# Designing a minibinder for a short-chain dehydrogenase/reductase

The binder covers an exposed strand and the neighbouring helices and loops of dehydrogenase/reductase SDR family member 6 from Clastoptera arizonana. The 69-residue minibinder pairs its second strand with that target strand and lays two helices on the largely nonpolar surface nearby.

Target sequence: MVAVGLQGSIVNIASIAAEGMDMLCSYSLSKGAVKAFSRAVGKEMAQYGIRCNSISPGPIETTLLKPVSQDYGTALIANIPMKRFGKPQEVANLIKFLASEESSYINGTCVGIDGGL

Starting binder: GPLPLRIVADEGDRLRVARRPEEPGGAELEAILRQPPDVEDVDSDEELLAAVERFFDRAAEILRERLAQ

Predicted complex (target, then binder):
Amino acid sequence: MVAVGLQGSIVNIASIAAEGMDMLCSYSLSKGAVKAFSRAVGKEMAQYGIRCNSISPGPIETTLLKPVSQDYGTALIANIPMKRFGKPQEVANLIKFLASEESSYINGTCVGIDGGL
Amino acid sequence: GPLPLRIVADEGDRLRVARRPEEPGGAELEAILRQPPDVEDVDSDEELLAAVERFFDRAAEILRERLAQ
């Protein structure tokens, strides 16, 4: 391939909600796996100008399940240094940043967005 | 401004987002991005936010179901 202007970026997002009740341990393993995946792909595809990074979100506000999350969310908020859930827009902003040329030297990493949790 | 993105979901516990190729010759990127079905083009910040919201809403639904068991 003639290297002309092609810029690729892959962003992977892991979710703790998909791991079940032992999710703290499983989520730690998932974060490790997603980070290792991003590093391997980012290293392999760098020759093609393709970056690969991941995002590890903490608890994020949802629009549909406020009543179910109210008691669980209260316990979680107490453990978050910033004392709030993150917003979907904050995650979207990070995805956009990692996909854009503004992050052109960021490759093979996992960025936490979790309020300090 | 708009960033041409593509949502590639896997198995409900991850969201994968890739910058769409804008030029021919990105065969290697296309091969990485060619997942069977759930490919969604995202052409605006509003569409990206909506995709992220759906992802976390689905994740919360899964958590609610597991906690009810």

All structures and binding effects here are model predictions, and experiments might show something different. Each candidate carries binder mutations made on the parent, the best design so far, and is compared with it.

## Chain ends, strands and first helix

What happens with p.Gly1Leu and p.Leu67Phe together? Gly1 has no steady target contact, while Leu67, in the second helix, rests on target Met21.

Result: Predicted affinity is essentially unchanged, and the parent stays. Leu1 grazes target Lys96, and Phe67 meets target Tyr72 instead of Met21, perhaps trading one nonpolar contact for an equivalent one.

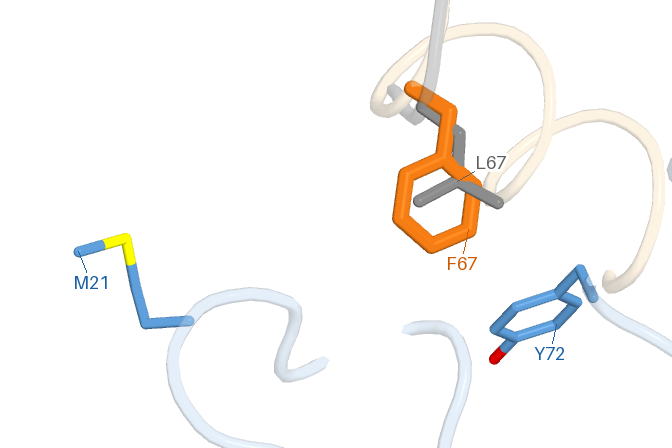
The p.Leu67Phe site with target Met21 and Tyr72; close-ups show old side chains in gray, new ones in orange and target residues in blue. Here and below, any dashes link polar atoms that lie close in one sampled model; some don't hold up in repeat predictions, and the text doesn't count them.

How do p.Arg6Ala and p.Arg16Leu fare? Arg6, in the first strand, makes no lasting target contact. Arg16, in the second, lies against target Ile10 and Phe37 and hydrogen-bonds to Asn12.

Result: The modelled interface improves, making this the parent. Ala6 stays off the target, while Leu16 packs against target Ile10 and Asn12. Leucine may suit this greasy patch better than a charged residue, though either mutation could be responsible.

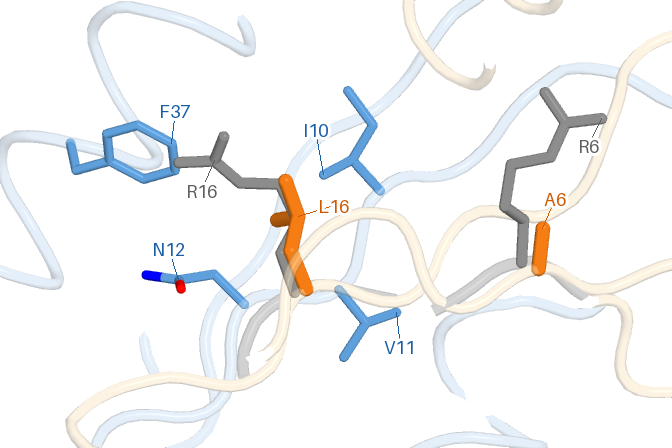
The p.Arg6Ala and p.Arg16Leu candidate with target Ile10, Val11, Asn12 and Phe37.

What does p.Glu28Gln do? In this parent, Glu28 of the first helix has no stable target partner.

Result: Predicted affinity holds about level, so glutamate remains. Gln28 settles against target Tyr48, but the charge here seems to matter little.

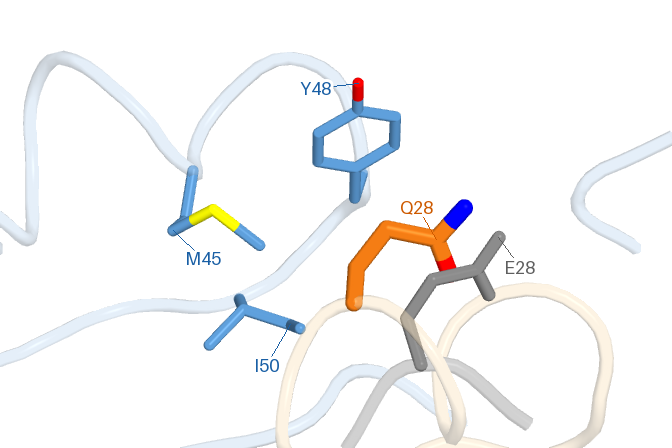
The p.Glu28Gln site with target Met45, Tyr48 and Ile50.

What follows from p.Leu15Glu? Leu15, in the second strand, engages target Ile13 through both backbone hydrogen bonding and side-chain packing.

Result: The predicted loss is large, and the candidate is dropped. No reliable binding arrangement emerges, so its contacts are unknown. Burying a carboxylate beside isoleucine is probably costly.

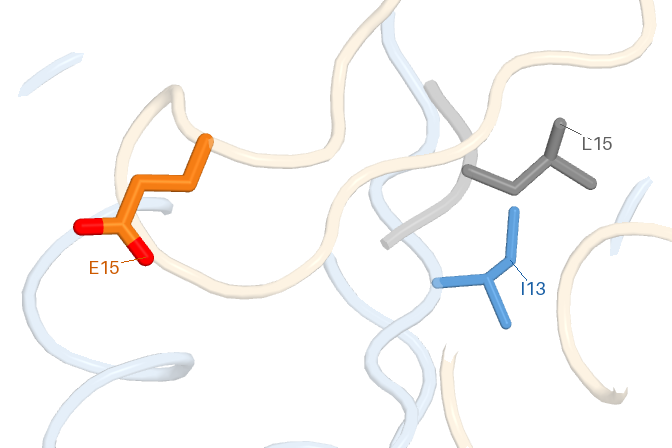
The p.Leu15Glu variant laid onto the parent's pose, with target Ile13.

How does the binder respond to p.Val17Thr with p.Ile32Glu? Val17 pairs its backbone with target Val11 and packs against Ile95. Ile32, in the first helix, brushes target Met45.

Result: Predicted affinity is far lower, and the parent stands. The binder shifts, neither new residue holds a contact, and binder Asp13 and Leu15 lose their strand pairing. Added polarity at either nonpolar site could explain this.

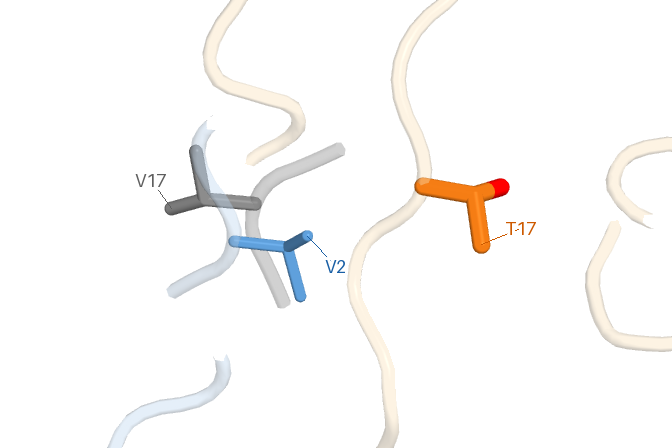
The p.Val17Thr site with target Val2, with the old binder laid onto the new pose.

## Loops and helices

What is the effect of p.Pro36Met? Pro36 sits in a loop, without steady target contact.

Result: There is a predicted gain, and this candidate becomes the parent. Met36 also stays clear of the target. Elsewhere, binder Glu22 gains packing on target Leu6, while binder Leu29 leaves target Ile50. A freer loop may help, but the contacts offer no direct explanation.

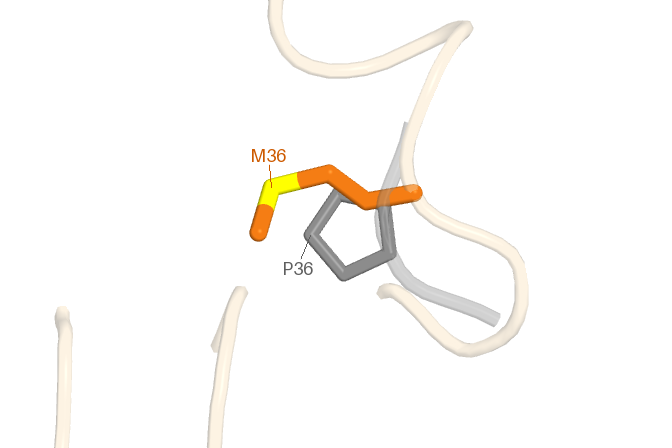
The p.Pro36Met site, with no target residue close enough to draw.

What about p.Glu28Pro? In the current parent, Glu28 leans on target Tyr48.

Result: The modelled interface deteriorates, so glutamate is kept. Pro28 still touches Tyr48, but binder Arg19, Pro21 and Glu22 lose contacts with target Gln7, Gly8 and Leu6, respectively. Since glutamine is tolerated, proline's constrained backbone is a likelier cause than the missing charge.

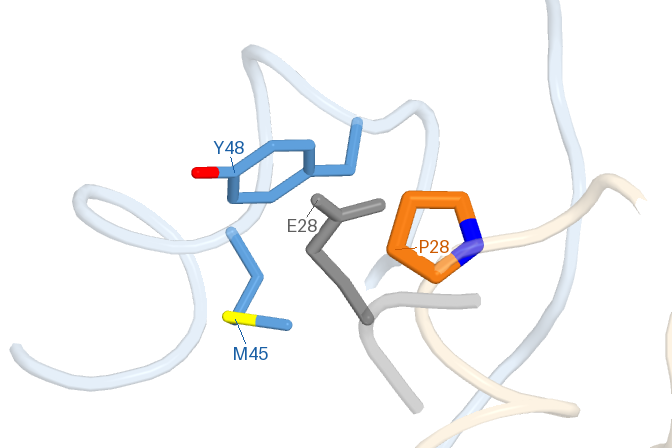
The p.Glu28Pro site with target Met45 and Tyr48.

How does p.Phe55Ile compare? Phe55, in the second helix, lies against target Ser15.

Result: Predicted affinity is much lower, and the mutation is discarded. Ile55 only skims target Ile13, and the backbone bonds from binder Asp13 to target Ser15 and binder Arg19 to target Ser9 disappear. The broad ring may brace the strand pairing in a way isoleucine cannot.

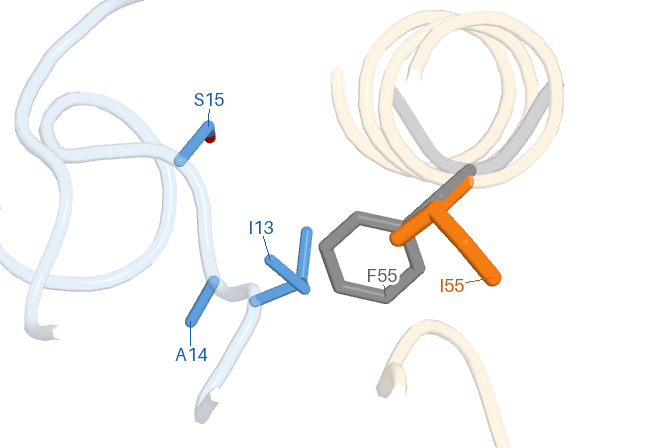
The p.Phe55Ile site with target Ile13, Ala14 and Ser15.

What comes of p.Arg20Tyr? Arg20, in the loop after the second strand, lightly touches target Leu6, Gln7 and Gly8.

Result: A predicted loss leaves the parent in place. Tyr20 merely grazes Gln7 and Gly8, while binder Arg19 loses packing on target Ala99 and binder Glu28 on target Tyr48. The ring apparently finds no pocket to compensate.

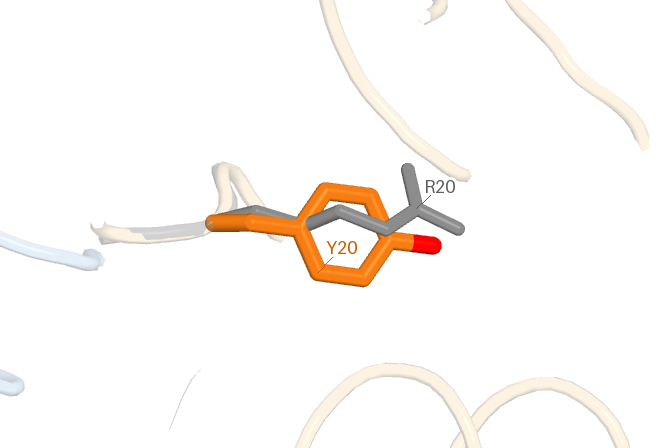
The p.Arg20Tyr site, with no target residue close enough to draw.

What if p.Leu16His accompanies p.Leu29Trp? Both leucines, one from the second strand and one from the first helix, press on target Ile10.

Result: The modelled interface deteriorates sharply, and both leucines stay. His16 hydrogen-bonds to target Asn12 but leaves Ile10, while Trp29 spreads over target Gly8, Ile10 and Ile50. Polarity at 16 or crowding at 29 may outweigh the added contacts.

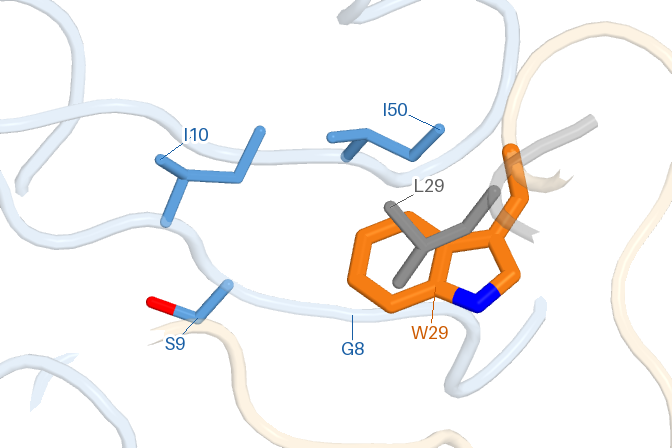
The p.Leu29Trp site with target Gly8, Ser9, Ile10 and Ile50.

Where does p.Arg64Ile lead? Arg64, late in the second helix, rests on target Val68.

Result: Predicted affinity is lower, so arginine is retained. Ile64 packs against target Leu64 and Leu65, but binder Asp57 loses its hydrogen bonds to target Thr63. The new nonpolar packing may displace this target loop from its polar partner.

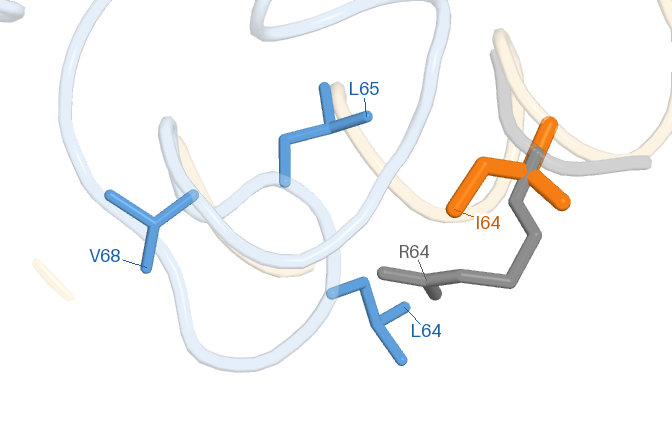
The p.Arg64Ile site with target Leu64, Leu65 and Val68.

How do the loop mutations p.Glu22Arg and p.Gly25Glu behave? Glu22 packs against target Gly5 and Leu6 and hydrogen-bonds to the Leu6 backbone. Gly25 just reaches target Tyr48 and Ile50.

Result: The pair brings a large predicted loss and is set aside. Arg22 holds no steady contact, and Glu25 meets target Val2. Losing the grip on Leu6 or glycine's flexibility could each be the cause.

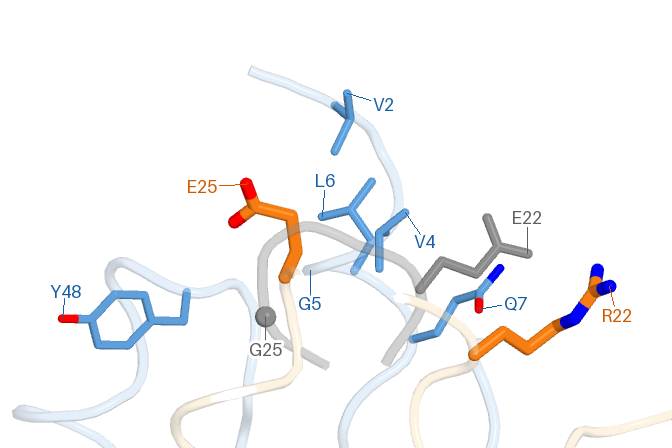
The p.Glu22Arg and p.Gly25Glu sites with target Val2, Val4, Gly5, Leu6, Gln7 and Tyr48.

## The second helix and the strands

What does p.Leu48His change? Leu48, in the second helix, nestles against Ala92, Ile95 and Lys96 on a target helix.

Result: Predicted affinity is far lower, and leucine stays. His48 still touches Ala92 and Ile95 and hydrogen-bonds to the Ala92 backbone, but Lys96 packing goes, as does binder Asp13's pairing with target Ser15. A flat, polar ring probably fits this nonpolar seat poorly.

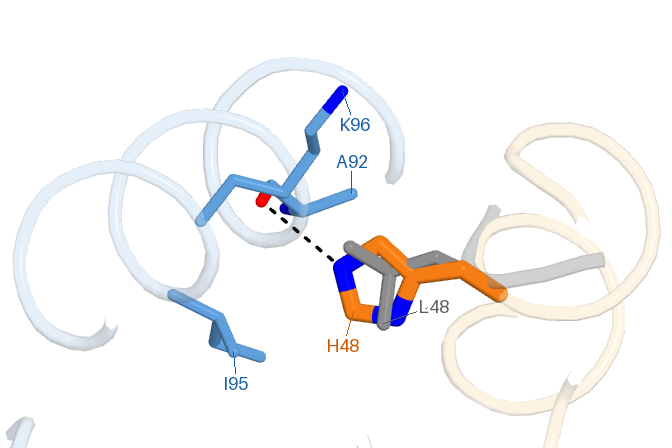
The p.Leu48His site with target Ala92, Ile95 and Lys96.

What do p.Arg14Tyr and p.Glu53Leu produce? Arg14, in the second strand, brushes target Asn12 and Ile13. Glu53, in the second helix, lies against target Thr63 and Pro88.

Result: The modelled interface deteriorates badly, so neither carries forward. The binder moves, Tyr14 has no lasting contact, and Leu53 keeps only Pro88. Long, charged side chains may suit these sites better, but the two effects cannot be separated.

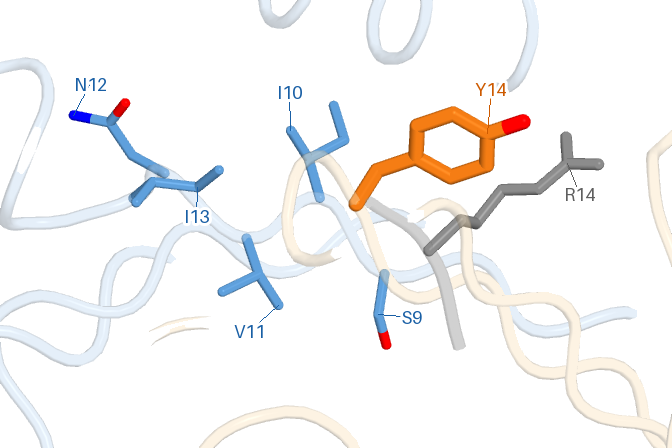
The p.Arg14Tyr site with target Ser9, Ile10, Val11, Asn12 and Ile13.

What happens with p.Ile7Val? Ile7, in the first strand, has no steady target contact.

Result: Predicted affinity is higher, and this becomes the parent. Val7 likewise stays off the target, and binder Asp57 loses packing on target Thr63. The contacts do not explain the gain, which may arise within the binder's own fold.

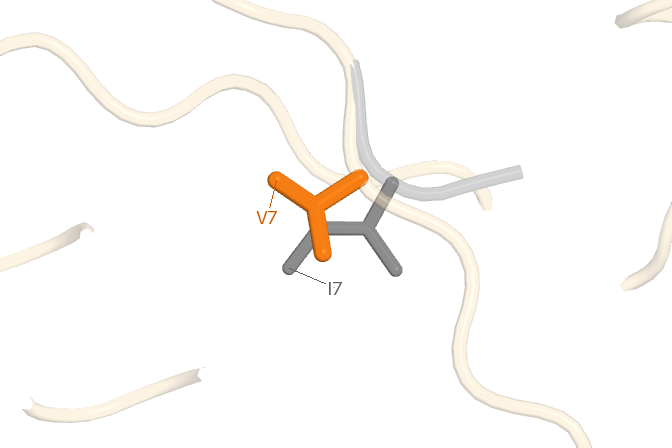
The p.Ile7Val site, with no target residue close enough to draw.

How do p.Leu29Ile and p.Leu48Ile fare together? Leu29 rests on target Ile10, and Leu48 on target Ala92, Ile95 and Lys96.

Result: A large predicted loss means the parent is kept. Ile29 switches to target Ile50, Ile48 retains only Ala92, and binder Pro2 loses target Lys96, Ala99 and Ser100. Isoleucine branches nearer the backbone than leucine, so shape at either site may matter as much as hydrophobicity.

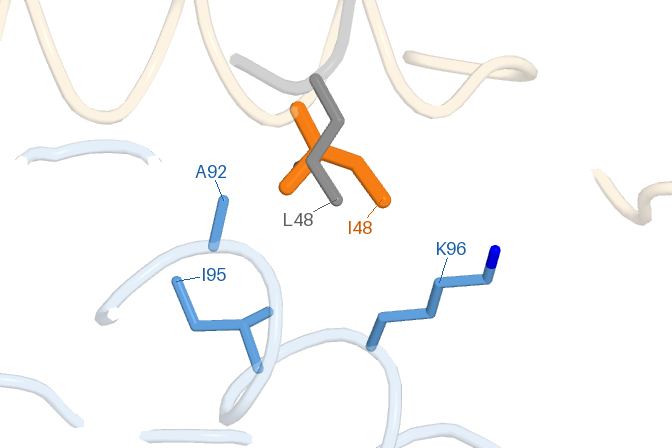
The p.Leu48Ile site with target Ala92, Ile95 and Lys96.

## What this target wants from a binder

The best design carries p.Arg6Ala, p.Ile7Val, p.Arg16Leu and p.Pro36Met. Its modelled interface is confident and much improved over the start, although only Leu16 among these residues steadily touches the target.

Final binder: GPLPLAVVADEGDRLLVARRPEEPGGAELEAILRQMPDVEDVDSDEELLAAVERFFDRAAEILRERLAQ

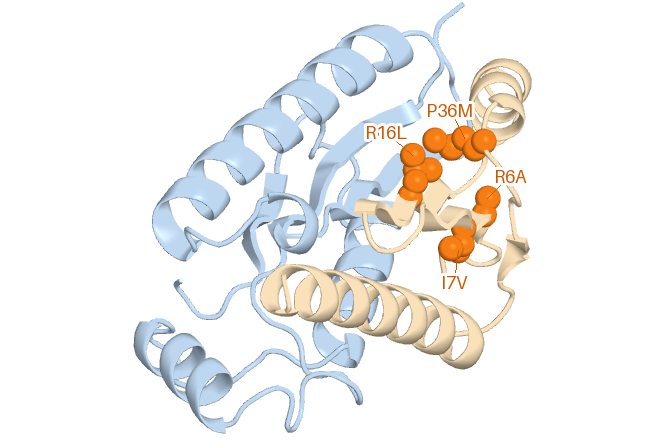
The whole final complex, with the target pale blue, the binder pale orange and side chains that differ from the start as orange spheres.

The predictions favor backbone pairing of binder positions 13, 15, 17 and 19 with target Ser15, Ile13, Val11 and Ser9. Nonpolar side chains flank this seam: Leu15 on target Ile13, Val17 on target Ile95, and Leu16, Leu29 and Ile32 around target Ile10. In the second helix, they favor leucine at 48 and an aromatic ring at 55. Binder Leu49, Val52 and Phe56 add packing around target Pro88 and Val91, though none is varied.

Polar contacts complete the model. Binder Arg19 and Asp45 form salt bridges with target Glu101 and Lys96, while binder Glu22 and Asp57 hydrogen-bond to the backbones of target Leu6 and Thr63.

The predictions argue against charge at 15, histidine at 48, proline at 28, tyrosine at 20 and isoleucine at 55 or 64. Less certainly, since the evidence comes from paired mutations, they disfavor polar groups at 16, 17 and 32 and changes of shape at 29.